# Shaping a minibinder against a DoxX family protein

Our target is a DoxX family protein: MSLVRTVARPLLAAIYIKGGIDAFRQPGPRVDKAAPLAHTLAGPLHLPDDPELLVRANGVAQAAFGTLLAFGRFPRLSAAVLAASTVPTTLAGHAFWEESDPAQRKAQLTHFLKNLSMLGGLLLAAVDTEGRPGLAYRAGMASDAVGRTAKQTRREAKHLARTARREAKIAALQARDAVG

We start from this binder: GEEEIVGRMLTQMDRLTDLSLEFNAEDDPDEMASLKSQIKATIKRILSLLVELLDAQDAADAAEDHN

Folding the sequences together gives this model.
Amino acid sequence: MSLVRTVARPLLAAIYIKGGIDAFRQPGPRVDKAAPLAHTLAGPLHLPDDPELLVRANGVAQAAFGTLLAFGRFPRLSAAVLAASTVPTTLAGHAFWEESDPAQRKAQLTHFLKNLSMLGGLLLAAVDTEGRPGLAYRAGMASDAVGRTAKQTRREAKHLARTARREAKIAALQARDAVG
Amino acid sequence: GEEEIVGRMLTQMDRLTDLSLEFNAEDDPDEMASLKSQIKATIKRILSLLVELLDAQDAADAAEDHN
Repeated sequence: MSLVRTVARPLLAAIYIKGGIDAFRQPGPRVDKAAPLAHTLAGPLHLPDDPELLVRANGVAQAAFGTLLAFGRFPRLSAAVLAASTVPTTLAGHAFWEESDPAQRKAQLTHFLKNLSMLGGLLLAAVDTEGRPGLAYRAGMASDAVGRTAKQTRREAKHLARTARREAKIAALQARDAVG
Repeated sequence: GEEEIVGRMLTQMDRLTDLSLEFNAEDDPDEMASLKSQIKATIKRILSLLVELLDAQDAADAAEDHN
């Protein structure tokens, strides 16, 4: 694993971990902007129609998948899920084309472009297929006892990944509809 | 596969960046309305491509199960 990948993933991830924790602990600033999208997502995701809850839930998802990305665990999944979170939050918070005040429009444009750059980084992380398993993963496949545990963990991780991708697809499609 | 879809997303993101900068520099209301429409269309394309990427990951995982 190159030094660049070892450093680059944690740096990208830190923004999502920090932002996710902030959204979980202090959802208030995000709630009013997120409410229209949250109302459309609650039903399909089988959650209460509660924008504050959905902001907190998105924050947890960002922190969790940001952490997985930082450790190089499930990088394709983590990057895709974070991408699916980033675009709706950008649209909810930084739609600069709807802002009439020039100073606020410029500030929202800056945030929008920053999030677009982060999306680019996530997409590169999603397709980085150098694919060298970590030493612990290779060592774990050598033992029958570890092999049985790894098989059970892989099955559970696969179910979670399928669920996370389903929810990410719902969020992306609802955001697409919301753009009009 | 996934690399091709990401390439198309990056192309649309580059277009979105250009449109966004043009919108911010434009004073003519008619041109701003046209750029706003193009921004929204480009965002929709990116979101459609993201769904395609997620579908490609599902398909890749399904192929892995066959092996």

Every structure and shift in binding here is predicted by computation, not measured.

## The binder's ends and the target's hydrophobic face

Our first design, with Glu3Ala, Asn24Asp and Asp61Glu, is predicted to keep roughly the starting affinity. Asp24 and Glu61 add salt bridges to target Lys106 and Arg162, while Ala3 nearly lets go of target Val127. Gains and losses may cancel. The starting binder remains our template, the best design so far.

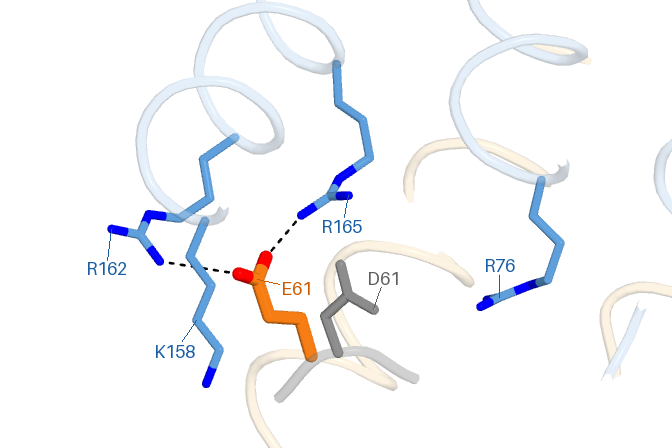
Asp61Glu, old side chain gray and new orange, with target Arg162 and Arg165 in blue. Only one of the repeated predictions is pictured each time, with dashes for its possible hydrogen bonds; some don't hold up in repeat predictions, and the text doesn't count them.

Introduced together, Met13Phe, Ile43Gln and Leu47Phe severely impair predicted binding. The original residues all touch hydrophobic target side chains, including Leu116, Trp97 and Val87. Extra bulk or polarity may spoil that fit, but the new complex is too uncertain to tell.

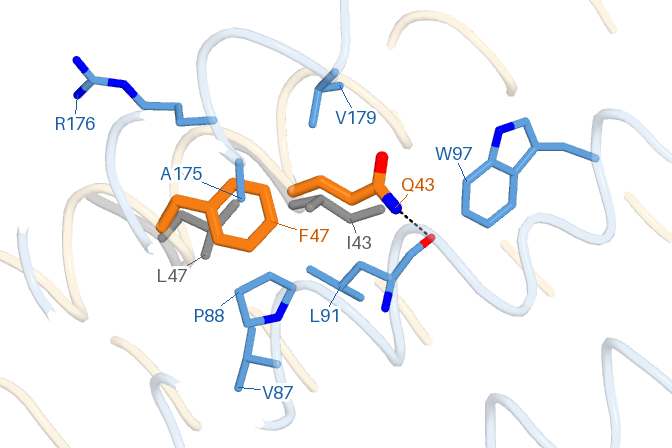
Leu47Phe and Ile43Gln near target Val87, Leu91 and Trp97.

With Glu3Arg, Ile39Thr and Asp61Glu in place, predicted binding rises. Arg3 stays against target Val127, and its backbone hydrogen-bonds to target Glu130. Thr39 keeps target Trp97 but leaves Phe96, and the longer Glu61 pairs with both target Arg162 and Arg165. We saw Glu61 earlier without a net gain, so its companions probably matter. This becomes the template.

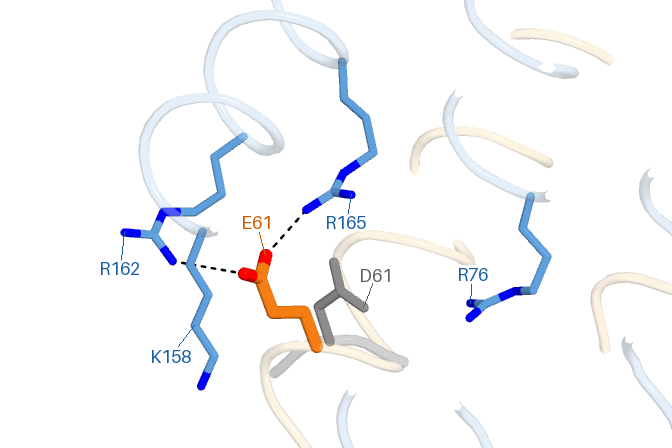
Asp61Glu beside target Lys158, Arg162 and Arg165.

Modelled binding, given Arg3Tyr, Leu50Lys and Ala60Asn, drops sharply, and no reliable arrangement emerges. In the template, Leu50 rests on target Ala83 and Ala84. Their methyl groups offer a charge no partner, which makes the lysine a plausible cause.

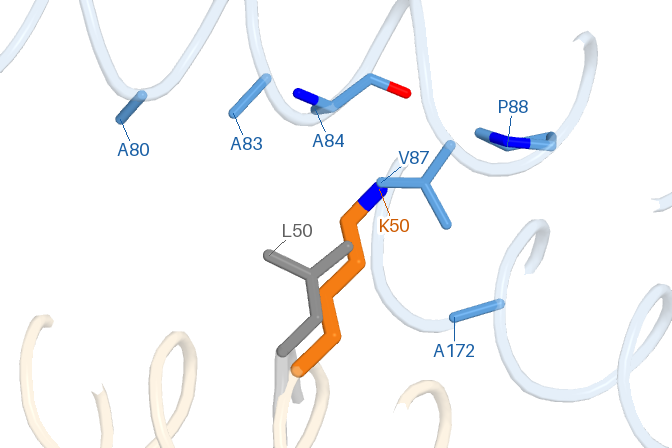
Leu50Lys near target Ala80, Ala83 and Ala84.

The Met13Lys, Ile43Leu and Glu64Ile variant is expected to gain affinity. Lys13 keeps target Leu116 and trades Leu119 for Gly120; remember that lysine has a long hydrocarbon stem to pack with. Leu43 holds target Trp97 but leaves Leu91, and position 64 has no lasting contact before or after. These contacts don't readily explain the gain, but all three changes enter the template.

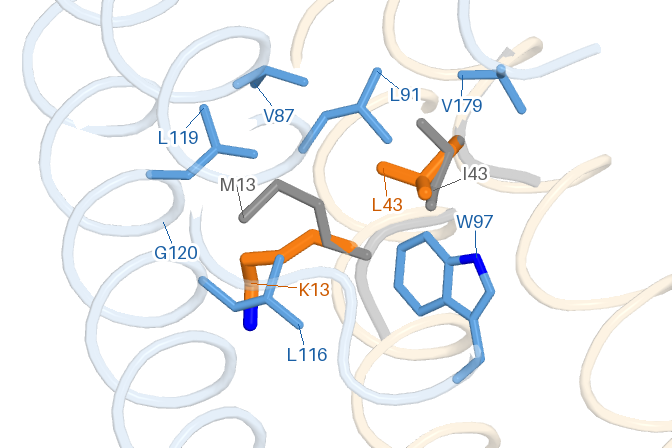
Met13Lys and Ile43Leu with target Trp97, Leu116 and Gly120.

## Along the binder's second helix

Added to this template, Leu10Ile, Lys44His and Asp65Glu impair predicted binding. Positions 10 and 65 keep their partners. The shorter His44 still meets target Arg176, but loses Val179 and the hydrogen bond to the Gly180 backbone, so reach may matter. Binder Asp58 also loses its salt bridge to target Lys169.

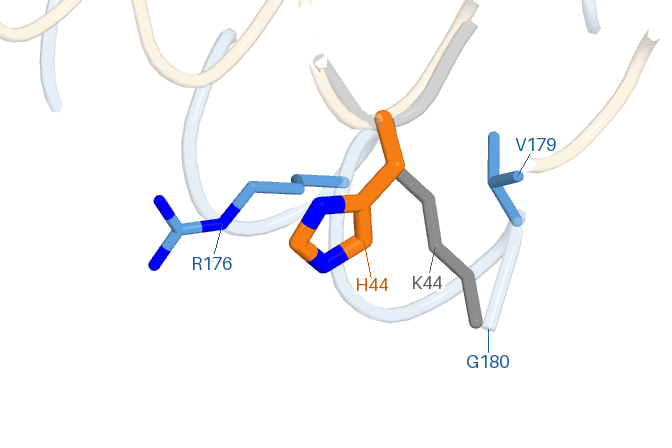
Lys44His beside target Arg176, Val179 and Gly180.

With Leu43Ile, Lys44Arg and Gln57Met in place, computed binding falls. Ile43 regains target Leu91, and Met57 spreads onto target Leu77, Ala80 and Arg165. Yet two hydrogen bonds to the target backbone disappear, from position 44 to Gly180 and from 57 to Arg76. The extra packing apparently cannot replace them.

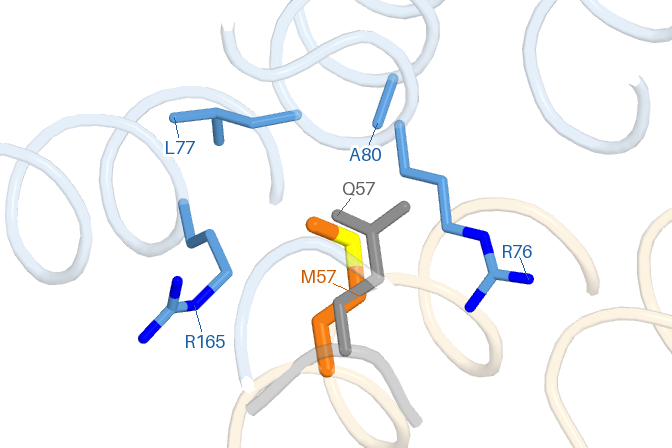
Gln57Met among target Arg76, Leu77, Ala80 and Arg165.

Given Glu2Gly, Leu47Phe and Gln57Lys, predicted binding drops steeply. Positions 2 and 57 both let go of target Arg76. Phe47 leaves target Val87, Ala172 and Arg176 for Leu91 and Val179, and the binder shifts. Perhaps the ring is too large for the space leucine fills.

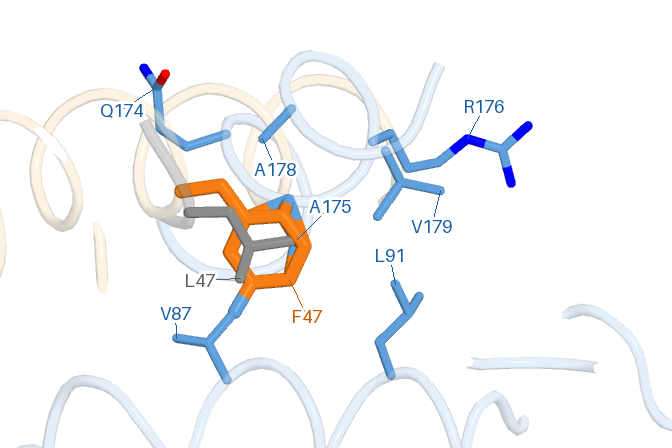
Leu47Phe near target Val87, Leu91 and Ala175, with the template overlaid on the new pose.

## Where both helices meet the target

The Arg3Gly, Met9Phe and Leu53Ile variant is predicted to lose much of its affinity. Gly3 only grazes target Val127. Phe9 adds target Leu119 and Gly120, and Ile53 reaches target Leu123 as binder Leu10 leaves it. New contacts need not mean a better fit, and glycine may also loosen the first helix.

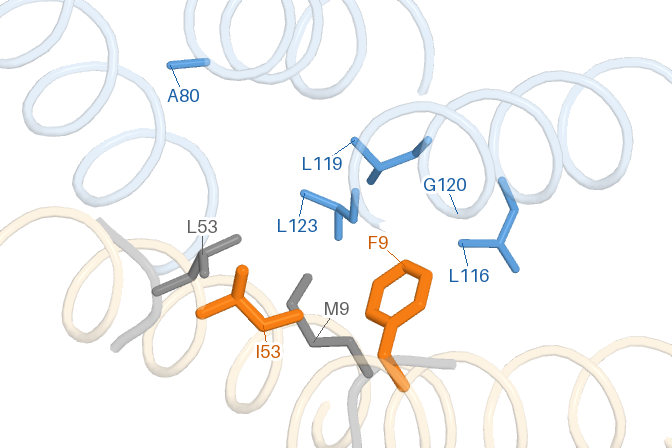
Met9Phe and Leu53Ile around target Leu119, Gly120 and Leu123.

When we introduce Glu2Val, Leu43Glu and Glu61Asp, modelled binding suffers badly. We have no trustworthy structure, so we reason from the template. Valine cannot keep the salt bridge to target Arg76, Glu43 brings charge beside target Trp97, and Asp61 may fall short of target Arg162.

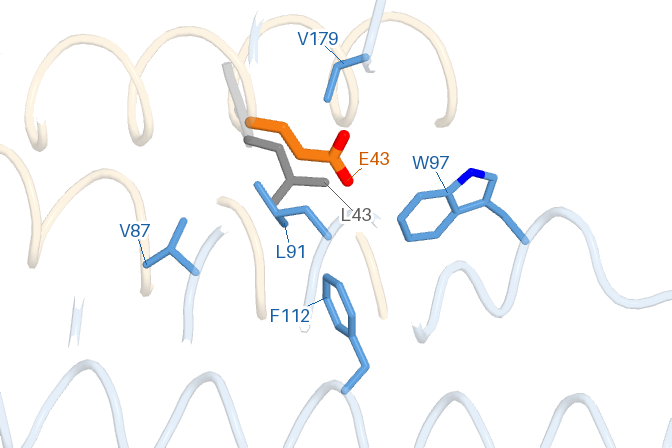
Leu43Glu near target Leu91, Trp97 and Phe112.

With Glu2Leu, Met9Asn and Lys36Glu in place, predicted binding falls a long way, and the binder's placement is uncertain. The old side chains pair with target Arg76, cover Leu123 and pair with Glu98, respectively. Each replacement seems ill suited to its job, and Glu36 could turn attraction into repulsion.

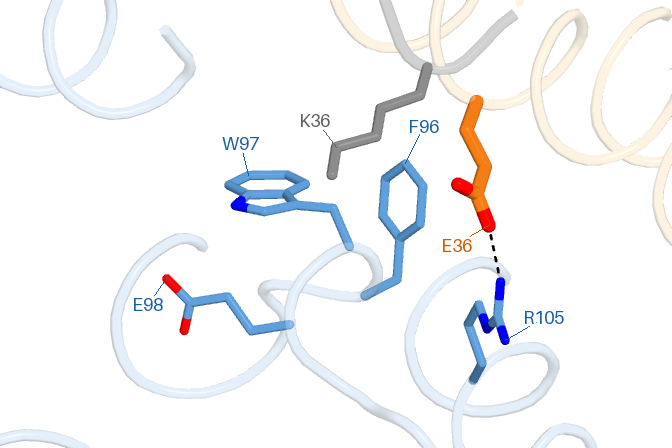
Lys36Glu beside target Trp97 and Glu98.

Computed binding, given Leu47Gly, Leu50Met and Glu61Met, drops heavily. Met50 keeps target Ala83 and Ala84, but Gly47 gives up nearly all of leucine's packing. Met61 touches target Lys158 instead of pairing with Arg162 and Arg165. Both the empty space and the missing charge could contribute.

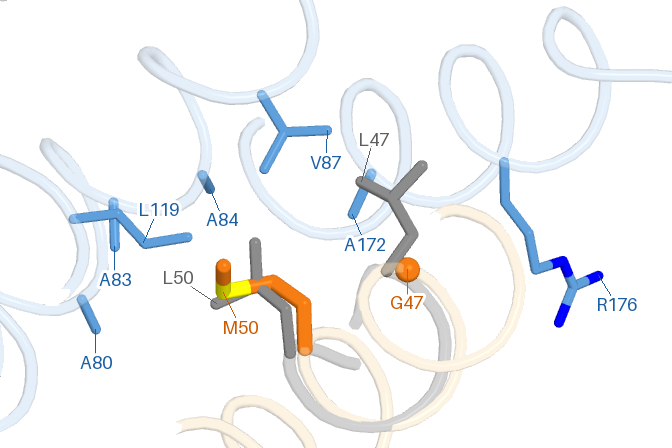
Leu50Met and Leu47Gly with target Ala83, Val87 and Ala172.

## The target helix from Arg76 to Val87

We expect the Lys40Arg, Leu53Thr and Gln57Val variant to lose a great deal of affinity. Its complex cannot be modelled reliably. Valine's side chain cannot make Gln57's hydrogen bond to target Arg76, and both valine and threonine branch near the backbone, which may weaken the binder's helix.

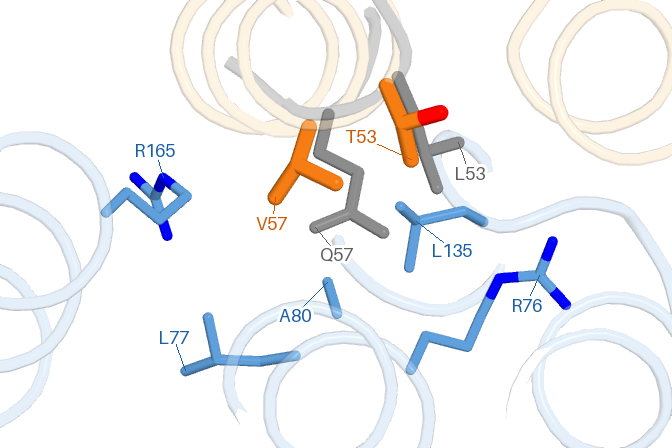
Gln57Val and Leu53Thr near target Arg76, Leu77 and Ala80.

Placed in the template, Leu21Tyr, Ile46Pro and Gln57Lys greatly impair predicted binding, leaving no dependable structure. Leu21 and Ile46 only brush the target, but a proline could kink the second helix. Lys57 would also put a positive charge near target Arg76.

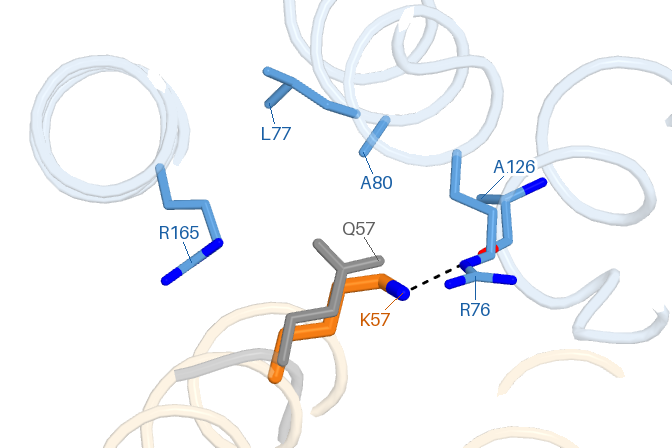
Gln57Lys beside target Arg76 and Arg165.

With Leu50Trp, Leu54Gln and Glu61Ile in place, modelled binding plunges. The new contacts are uncertain, but the old ones offer clues. Tryptophan may crowd target Ala83 and Ala84, glutamine brings polarity where Leu54 lies against target Ala168, and isoleucine cannot form Glu61's salt bridges.

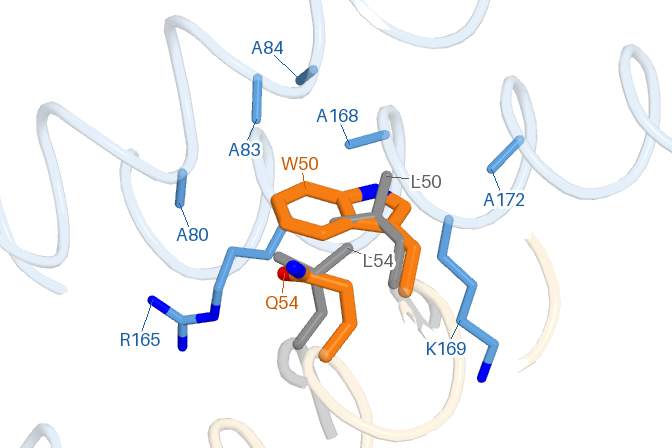
Leu50Trp and Leu54Gln with target Ala83, Ala84 and Ala168.

## Around target Leu116 and Trp97

Given Lys13Leu, Leu16Ile and Ala60Gly, predicted binding drops sharply. Leu13 exchanges target Leu116 and Gly120 for Leu119, Ile16 keeps target Phe112 and Leu116, and Gly60 loses a faint touch on target Arg76. Such modest differences hardly explain so large a loss, though isoleucine and glycine may make the helices less stable.

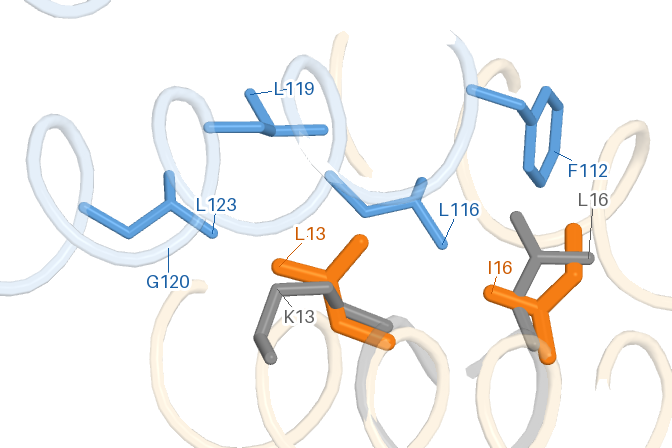
Lys13Leu and Leu16Ile near target Phe112, Leu116 and Leu119.

The Lys36Ala, Lys40Glu and Leu50Met variant is predicted to bind far more weakly. Ala36 still touches target Trp97 but loses the salt bridge to Glu98. Glu40 hydrogen-bonds to target Trp97 instead of the Val179 backbone, and sits near that same Glu98. Met50 keeps its partners, so charge is a likely culprit, although binder Lys44 also loses target Gly180.

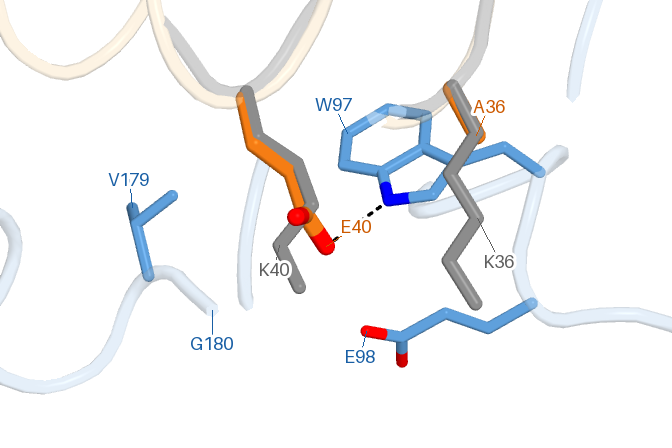
Lys40Glu and Lys36Ala beside target Trp97, Glu98 and Val179.

Introducing Lys36Gly, Leu43Asp and Ile46Val severely impairs computed binding. Gly36 loses target Glu98 and almost all contact with Trp97, while Asp43 leaves that ring for target Leu91. Val46 settles against target Val87, but this apparently cannot make up for uncovering the tryptophan and losing the salt bridge.

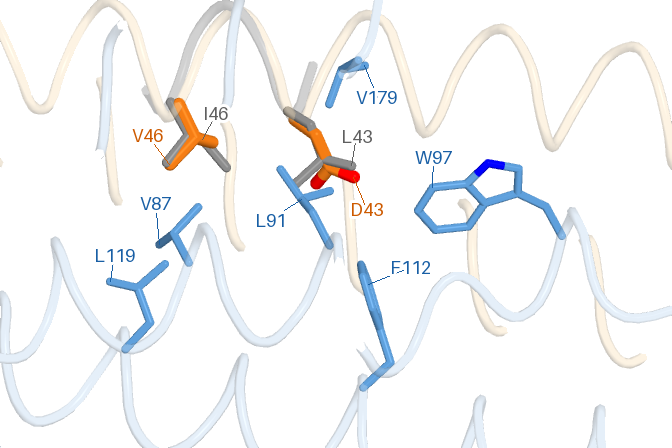
Leu43Asp and Ile46Val near target Val87, Leu91 and Trp97.

## The whole interface

Our best design overall carries Glu3Arg, Met13Lys, Ile39Thr, Ile43Leu, Asp61Glu and Glu64Ile, and is predicted to bind better than the start, with a confidently modelled interface.

Here is its sequence: GEREIVGRMLTQKDRLTDLSLEFNAEDDPDEMASLKSQTKATLKRILSLLVELLDAQDAAEAAIDHN

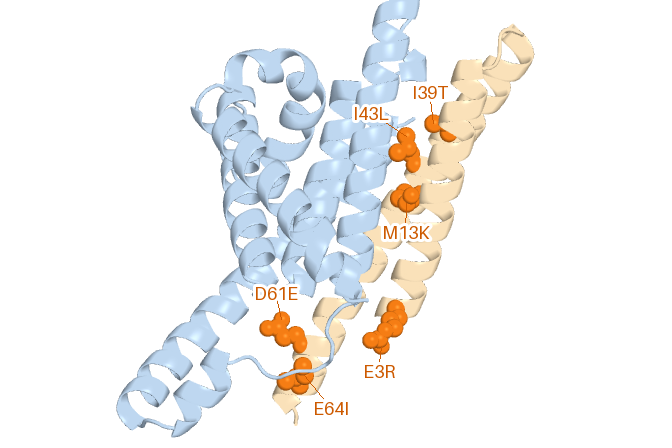
The final complex, target pale blue and binder pale orange, with side chains that differ from the start as orange spheres.

So what does this target want? Our changes come in groups, so lessons about single positions are inferences. The predictions favor a center of medium-sized hydrophobic side chains: binder Leu43 on target Trp97, Leu47 between target Val87 and Ala172, Leu50 on target Ala83 and Ala84, and Leu54 on target Ala168. On the binder's first helix, Val6, Met9, Lys13 and Leu16 cover the target from Phe112 to Val127.

Around that center, they favor complementary charges: binder Glu2 facing target Arg76, Lys36 facing target Glu98, and acids at 55, 58, 61 and 65 along the target's basic stretch from Lys158 to Lys169. They also favor binder Lys40, Lys44 and Gln57, whose long side chains hydrogen-bond to the target backbone.

They argue against polar or acidic residues at binder position 43, large rings at 47 or 50, acids near target Glu98, and glycine or proline within the helices.